Mutating an antibody Fv against a Desulfovibrionaceae thermonuclease family protein

The target was a thermonuclease family protein from Desulfovibrionaceae, and the sequence used may represent a single domain. The site on it was largely helical, mixing hydrophobic side chains with polar and charged ones and extending into the adjoining loops.

Target sequence: MDAVVMRIVDGDTIIVDIPDLPPVIGKNIGIRISGCDTPELHDKRPEMRTLAIQAKHFVTTLLQGRKIRLKNIKRGKYFRLIADVEVGESSLSTLLIDKGFARPYSGGKRNW

The binder was an antibody Fv, made of the variable domains of a heavy chain (HC) and a light chain (LC).

Starting Fv: VH: QVQLKQSDAELVKPGASVKISCKASGYTFTDYIMHWVKQKPEQGLDWIGYIIPARGSTKYNEKFKDKVTLTADKSSSTASMHLNSLTSEDSAVYFCKRINAYFDYWGQGTTLTVSS VL: DILMTQSHKFMSTSVGDRVSITCKASQDIRTLLAWYQQKPGRSPKVLIYSASNRQTGVPDRFTGSGSGTDFTLTISNVQSEDLTDYFCQQDVRTQETFGVGTKLELK

Co-folded model of the target and the binder:
């Protein structure tokens, strides 16, 4: 499913429009990037806050003005979707883990 | 401190196989991807591939896919690169490296000399 | 694959001069580019990330610029220790690609 990136919330959460859906259900949709976890922007540790800001900046720079592809879409909490995100031929979660902005994550306790 | 310590220089004959190791310390080995890079003297860098130690999954540069096998041992925090059917074209310095945000951590390099 | 091209393999300069090293990407990489310095017998060292940000500990005589496909590393007031190899790398994909490098030599 193709999506247009509208806003970056943090390193593992983005807001998109899905043009192929009716506007009432396809606009301003939160996507949690599946398979990884980034530090929180409000972490009390300064080094983790810095890493969270850097992750958000990287995702913003990478995704700005690009169409993305959503795969394996699942219902998440707070009216968000959980999906694999592809940018061109690259997995966003693998790229984030590669750059050290994210750690592998499949559920359970977050360990930052 | 993050440290990547590579195995010692190798001198091998054509047709042999060799294993180059990269021992990681100072961080959680399974949290990061490990890359391998080839450098011939006074030449550019060639990306060989990567391994994801958490799962053992790999990706190879097409140029190296029949030459190289990457492995990782979680219990020893060691990534390894196997090169087969060595020729003089494989003589190079080989690096392992890991990325953290905007820092790169490189091993010291392992010199491979293939000589008849 | 994203090809990174450095058109000059060698450049001659003098201590105290300003020199600019160029790198061209085969496609738009935004500002996701790093510059490396490598001294003989050593592993590469990141100088510049995200096209224009100096890495911690890098002297301010090193500046990076550019976006899209055309990038420049400028060294002002060249020092003798700067007479070594420089290459670029794209940060857009996990499949790393590097420029072949530019060696700065004493004129």
């Amino acid at each position: 499913m193709d999506a247009v990136v509208m806003r970056i919330v943090d390193g593992d959460t983005i807001i998109v429009d899905i043009p192929d859906l009716p506007p009432v259900i396809g606009k301003n949709i939160g996507i949690r990037i599946s398979g990884c976890d980034t530090p929180e922007l409000h972490d009390k540790r300064p080094e983790m806050r810095t890493l969270a800001i850097q992750a958000k900046h990287f995702v913003t720079t990478l995704l700005q003005g690009r169409k993305i592809r959503l795969k394996n879409i699942k219902r998440g909490k707070y009216f968000r979707l959980i999906a694999d995100v592809e940018v061109g031929e690259s997995s966003l979660s693998t790229l984030l883990i590669d750059k050290g902005f994210a750690r592998p994550y499949s559920g359970g306790k977050r360990n930052w | 401190q993050v440290q990547l310590k590579q195995s010692d220089a190798e001198l091998v004959k054509p047709g042999a196989s060799v294993k180059i190791s990269c021992k990681a310390s100072g961080y959680t080995f399974t949290d990061y991807i490990m890359h391998w890079v080839k450098q011939k003297p006074e030449q550019g860098l060639d990306w060989i591939g990567y391994i994801i130690p958490a799962r053992g999954s790999t990706k190879y540069n097409e140029k190296f896919k029949d030459k190289v096998t990457l492995t990782a041992d979680k219990s020893s925090s060691t990534a390894s690169m196997h090169l087969n059917s060595l020729t003089s074209e494989d003589s190079a310095v080989y690096f392992c490296k890991r990325i953290n945000a905007y820092f790169d951590y490189w091993g010291q390099g392992t010199t491979l000399t293939v000589s008849s | 694959d994203i090809l990174m091209t450095q058109s000059h393999k060698f450049m001659s300069t003098s201590v105290g001069d300003r020199v600019s090293i160029t790198c061209k990407a085969s496609q738009d990489i935004r500002t996701l580019l790093a510059w490396y310095q490598q001294k003989p017998g050593r592993s590469p060292k990141v100088l510049i990330y995200s096209a224009s940000n100096r890495q911690t500990g890098v002297p301010d005589r090193f500046t990076g610029s550019g976006s899209g496909t055309d990038f420049t590393l400028t060294i002002s007031n060249v020092q003798s220790e700067d007479l070594t190899d420089y290459f670029c790398q794209q940060d857009v994909r996990t499949q790393e690609t590097f420029g072949v490098g530019t060696k700065l030599e004493l004129k």

Numbering runs sequentially along each chain, and residues without an HC or LC label belong to the target. All structures and effects on binding came from a prediction model, and none was measured.

In the starting complex, HC Ala101 made a backbone-to-backbone hydrogen bond with Lys99, and HC Tyr102 lay against Gln54 and Phe101. Salt bridges joined HC Asp31 to Arg103 and LC Asp91 to Lys99, while LC Leu32 rested on Phe58, Thr61 and Leu62. This Fv was the first lead, and each mutant was built on and compared with the current lead.

1. HC T28I lowered predicted affinity. Neither threonine nor isoleucine at this CDR-H1 position kept up any contact with the target, so the interface offered no explanation for the decline. The starting Fv remained the current lead.

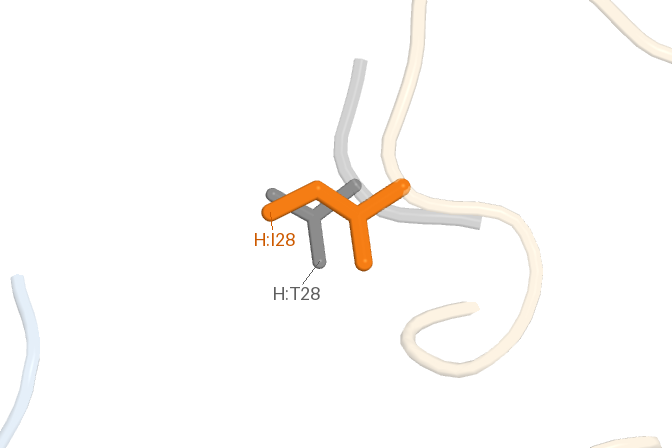
HC T28I, with no target residue near enough to draw; close-ups show the old side chain in gray, the new one in orange and target residues in blue. Throughout, dashed lines are the polar contacts of just the one model drawn; the discussion ignores those that don't recur across predictions.

2. With LC L32N, computed binding went up. The CDR-L1 leucine had covered Phe58, Thr61 and Leu62, whereas asparagine concentrated on Thr61, packing against it and hydrogen bonding to its side chain and backbone. An amide can both donate and accept hydrogen bonds, which probably suited this polar spot on the helix. Elsewhere, new contacts included HC Tyr102 with His57 and HC Tyr50 with Asp98, although HC His35 lost its hydrogen bond to Asp98. The mutant became the current lead.

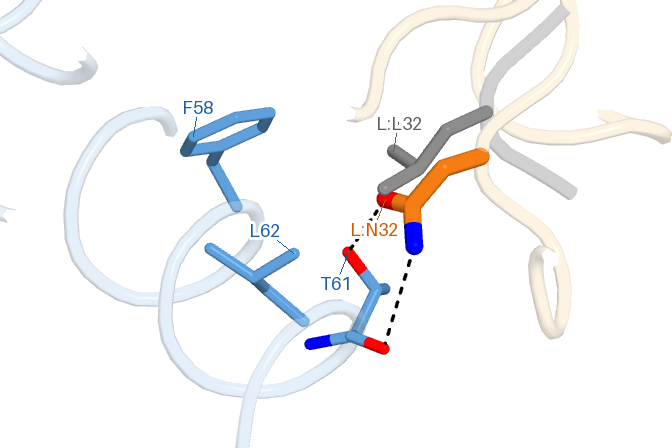
LC L32N beside target Phe58, Thr61 and Leu62.

3. The double mutant HC D31N + LC R93T outperformed the current lead in silico. In CDR-H1, HC Asn31 gave up the aspartate's salt bridge and only grazed Arg103. In CDR-L3, LC Thr93 kept the backbone hydrogen bond that arginine had made to Lys99, and LC Asp91 now packed against that lysine. Removing a positive charge near Lys99 may have helped, but the effects of the two mutations could not be separated. Both were carried forward.

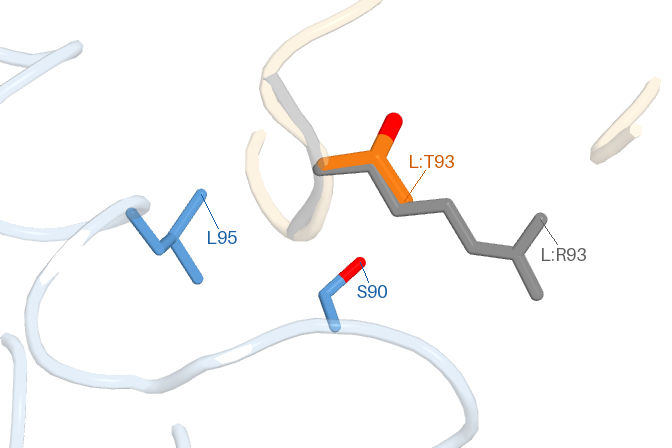
LC R93T with target Ser90 and Leu95.

4. Predicted affinity fell sharply with HC R55G. The CDR-H2 arginine had only brushed Pro104, and glycine came just within reach of Glu47. The larger changes lay elsewhere: HC Ile99 and HC Ala101 lost their contacts with Lys99, and LC Arg30 lost its hydrogen bond to the Thr61 backbone. Glycine may have loosened the loop and indirectly disturbed the fit, so the current lead kept its arginine.

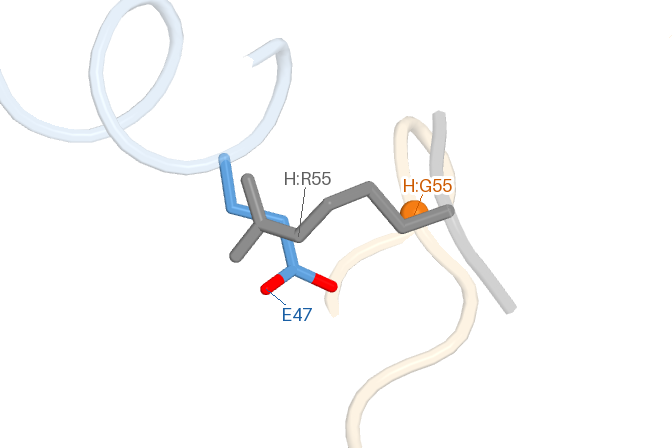
HC R55G near target Glu47, with the old binder laid onto the new pose.

5. LC T93Y was predicted to be neutral. Tyrosine preserved the hydrogen bond to Lys99, as one might expect of a bond made through the binder's main chain, and added packing against Val87. Meanwhile, LC Asn32 lost its bond to the Thr61 backbone and HC His35 its bond to the Asp98 backbone. Gains and losses may have cancelled out, and threonine stayed.

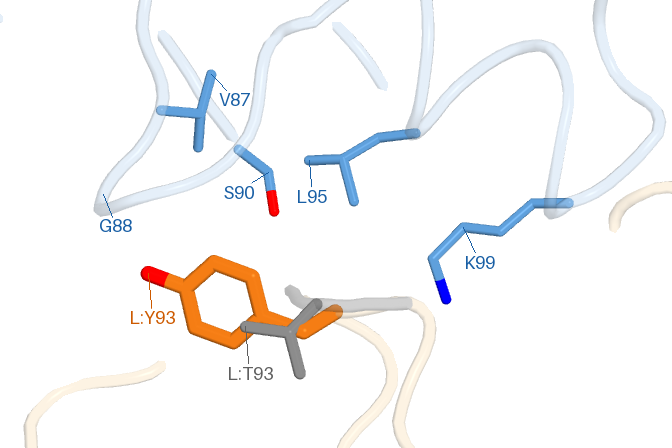
LC T93Y among target Val87, Gly88, Ser90, Leu95 and Lys99.

6. HC Y102G was predicted to be strongly deleterious. In the current lead, this CDR-H3 tyrosine nestled against Gln54, His57, Phe58 and Phe101 and hydrogen bonded to the Phe58 backbone. Glycine has no side chain to cover that largely aromatic surface, and the mutant could not be placed on the target with confidence. This suggested that the tyrosine served as an anchor, and it was retained.

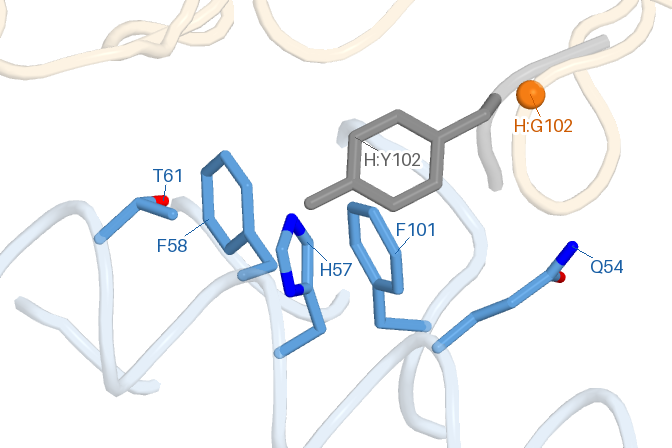
HC Y102G laid onto the earlier design's pose, with target Gln54, His57, Phe58, Thr61 and Phe101.

7. For HC A101P + HC Y102S, computed binding went down steeply. The alanine had touched Gln54 and Phe101 and paired its backbone with that of Lys99, right beside the tyrosine's aromatic patch. Proline lacks a backbone NH and restricts loop shape, while serine is far too small to replace a ring. Either could have contributed, but the predicted complex was too uncertain to assign new contacts. Neither mutation was kept.

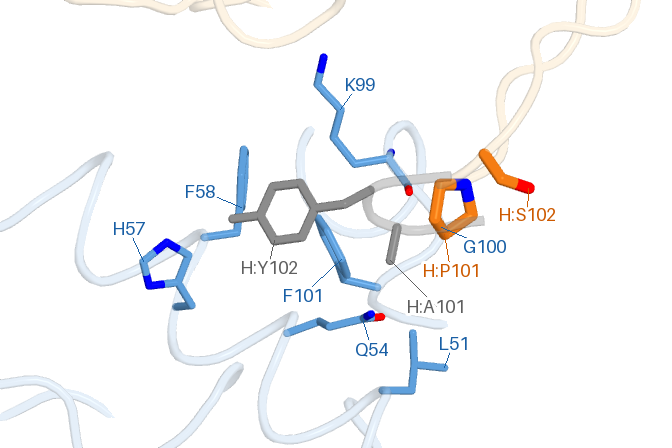
HC A101P + HC Y102S with target Leu51, Gln54, His57, Phe58, Lys99, Gly100 and Phe101.

8. HC Y102F + LC R30Y underperformed the current lead in silico by a wide margin. HC Phe102 preserved the ring packing but, having no hydroxyl, lost the hydrogen bond to the Phe58 backbone. In CDR-L1, LC Tyr30 hydrogen bonded to Arg66 and removed a close pairing of positive charges, yet forfeited the arginine's bonds to the backbone of Thr61 and Gln64. HC Tyr50 also let go of Asp98. The lost hydrogen bonds were a plausible cause, although neither mutation could be singled out, and the pair was dropped.

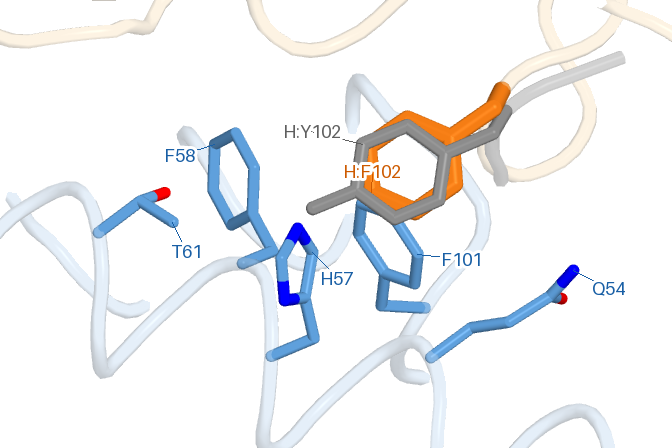
HC Y102F with target Gln54, His57, Phe58, Thr61 and Phe101.

9. Predicted affinity was much lower for HC I33L + LC N32E. In CDR-H1, HC Leu33 leaned on Asp98, where isoleucine had contacted Ile97. LC Glu32 lay against Phe58 and made none of the asparagine's hydrogen bonds to Thr61, while HC Tyr102 lost its bond to the Phe58 backbone. A longer, charged side chain that cannot normally donate hydrogen bonds may have been a poor fit here, though the HC mutation could have shared the responsibility. The current lead was unchanged.

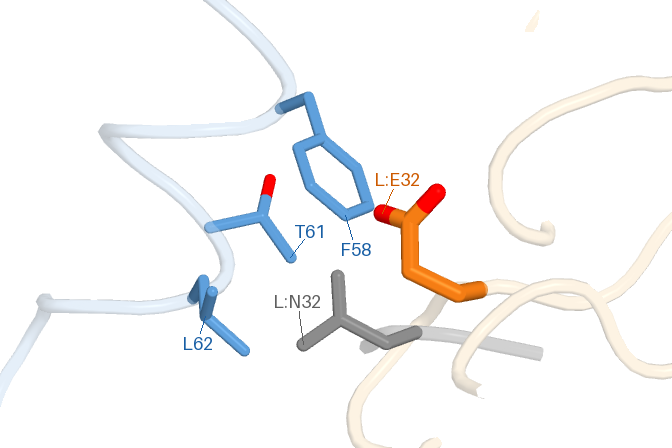
LC N32E beside target Phe58, Thr61 and Leu62.

10. HC Y102R caused a large decrease in predicted affinity. Arginine made only glancing contact with Gln54, His57, Phe58 and Phe101, and the hydrogen bond to the Phe58 backbone disappeared. HC Tyr50 lost Asp98, and added contacts from HC Tyr32 and HC Ile33 did not compensate. A flexible, charged side chain apparently could not stand in for the flat ring, so the mutant was set aside.

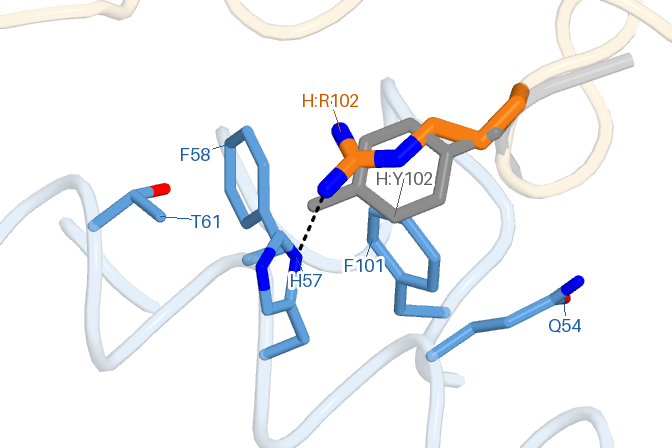
HC Y102R facing target Gln54, His57, Phe58, Thr61 and Phe101.

11. Computed binding dropped heavily with HC Y102H. No reliable arrangement of the complex emerged, leaving no new contacts to compare with those of tyrosine. Histidine is aromatic but smaller and more polar, and it may have been unable to cover the patch while reaching the Phe58 backbone. Tyrosine stayed in place.

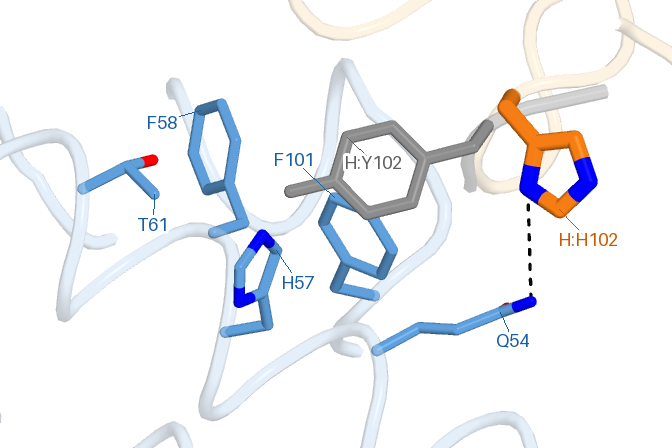
HC Y102H with target Gln54, His57, Phe58, Thr61 and Phe101.

12. HC Y102S, this time alone, was predicted to be highly deleterious. Serine made no lasting contact with the target, and HC Tyr50 again parted from Asp98. A hydroxyl seemed to be of little use without a ring to carry it into position. This mutation was therefore enough for a large predicted loss without the proline of mutant 7, and it was discarded.

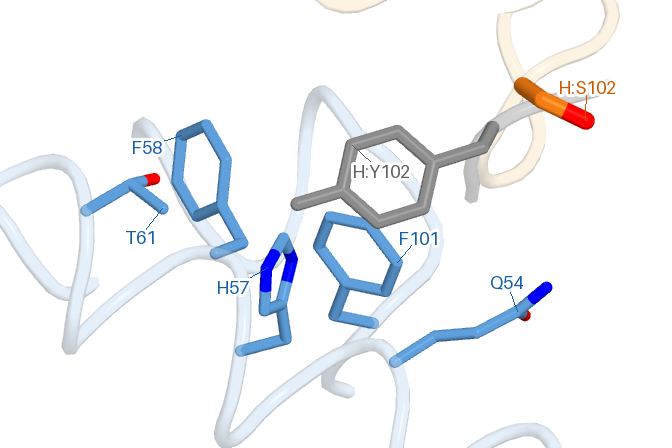
HC Y102S with target Gln54, His57, Phe58, Thr61 and Phe101.

13. With LC N32T, predicted affinity decreased. Threonine still packed against Thr61 but no longer hydrogen bonded to it. HC Tyr102 gained a hydrogen bond to His57, while packing was lost between LC Asp91 and Lys99 and between LC Val92 and Leu62. Polarity alone appeared insufficient here, with the reach and geometry of the amide probably mattering too. Asparagine was retained.

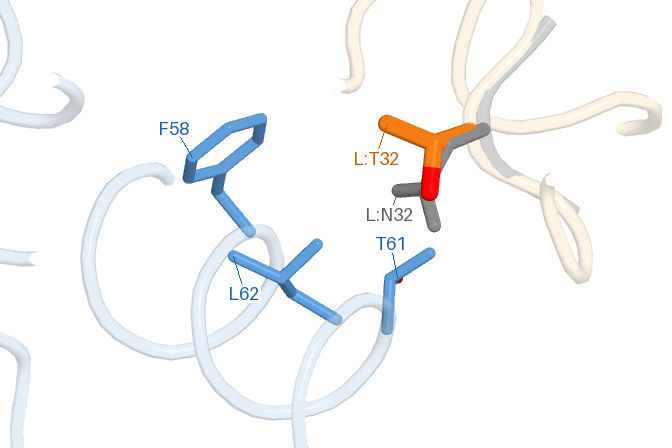
LC N32T beside target Phe58, Thr61 and Leu62.

14. LC E96L was predicted to be beneficial. Neither side chain at this CDR-L3 position contacted the target consistently. HC Ile33 moved its packing from Ile97 to Asp98, and HC His35 and HC Tyr50 lost hydrogen bonds to Asp98, so the contacts did not account for the gain. Leucine may have settled the binder's own loops better than a charged residue, but that was conjecture. This mutant became the current lead.

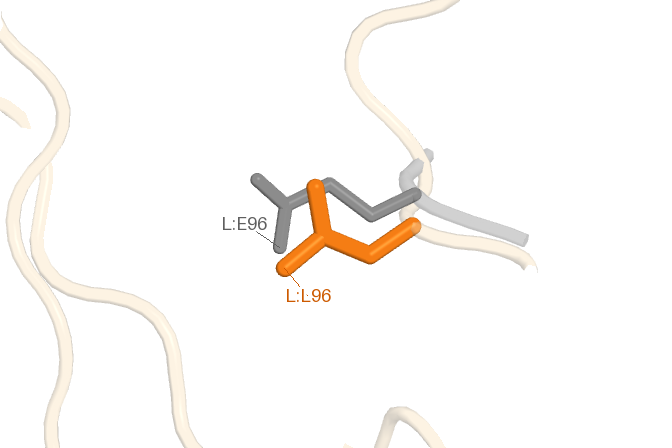
LC E96L, with no target residue close enough to be drawn.

15. HC A101N gave a far lower predicted affinity. Asparagine kept the backbone pairing with Lys99 and added a hydrogen bond to Gln54, but it lost the alanine's packing on Phe101, and the Fv shifted on the target. HC Asn31 and HC His35 picked up contacts, whereas LC Ser50 lost its hydrogen bond to His57 and LC Thr94 its bond to Asp98. The larger, polar side chain probably fitted poorly in this part of CDR-H3, and alanine was kept.

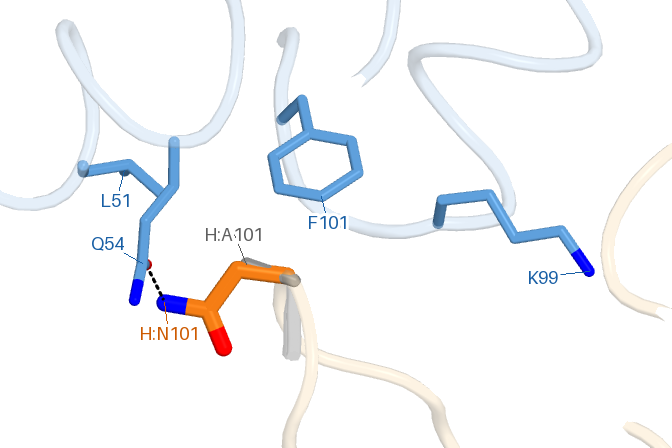
HC A101N with target Leu51, Gln54, Lys99 and Phe101.

16. HC A54V left computed binding essentially unchanged. Neither alanine nor valine at this CDR-H2 position engaged the target in a sustained way, consistent with a spot that tolerated a little extra bulk. The mutation was not adopted.

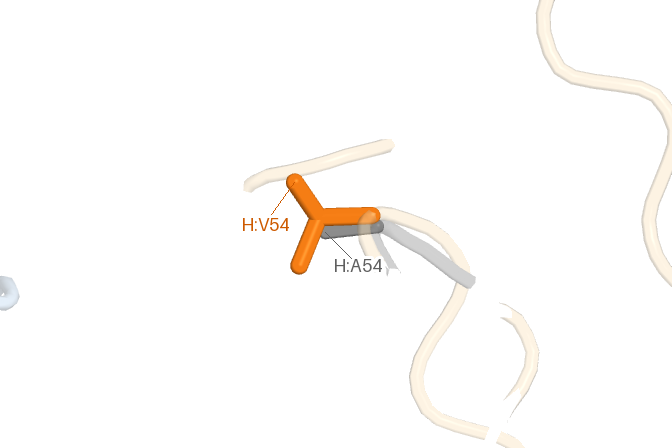
HC A54V, with no target residue near enough to show.

The best design overall was mutant 14, which carried HC D31N + LC L32N + LC R93T + LC E96L. Its predicted affinity was much higher than that of the starting Fv, and its interface was modelled with confidence.

Final Fv: VH: QVQLKQSDAELVKPGASVKISCKASGYTFTNYIMHWVKQKPEQGLDWIGYIIPARGSTKYNEKFKDKVTLTADKSSSTASMHLNSLTSEDSAVYFCKRINAYFDYWGQGTTLTVSS VL: DILMTQSHKFMSTSVGDRVSITCKASQDIRTNLAWYQQKPGRSPKVLIYSASNRQTGVPDRFTGSGSGTDFTLTISNVQSEDLTDYFCQQDVTTQLTFGVGTKLELK

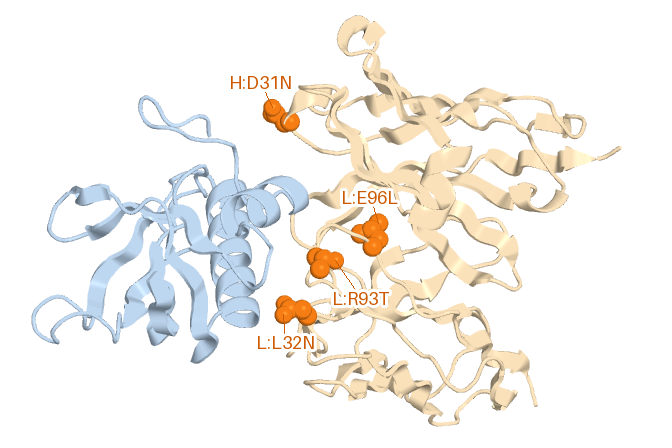
The whole final complex, with the target in pale blue, the binder in pale orange and the side chains that differ from the start as orange spheres.

For this target, the predictions favored a tyrosine at HC position 102, its ring against Gln54, His57, Phe58 and Phe101 and its hydroxyl within reach of the Phe58 backbone. Next to it, they favored a small alanine at HC position 101, touching Phe101 and pairing its backbone with Lys99. On the LC, asparagine at position 32 was the preferred partner for Thr61, with LC Arg30 bonding to the nearby backbone and LC Ser50 to His57. Lys99 was held by the negative charge of LC Asp91, the hydrophobic side chain of HC Ile99 and the backbone of LC position 93, where threonine and tyrosine served about equally. HC Ile33 and LC Thr94 covered Asp98.

The predictions argued against small, charged or histidine replacements for HC Tyr102, asparagine at HC position 101 and threonine at LC position 32. Positions with little or no target contact also counted: leucine was favored over glutamate at LC position 96, while glycine at HC position 55 and isoleucine at HC position 28 were best avoided.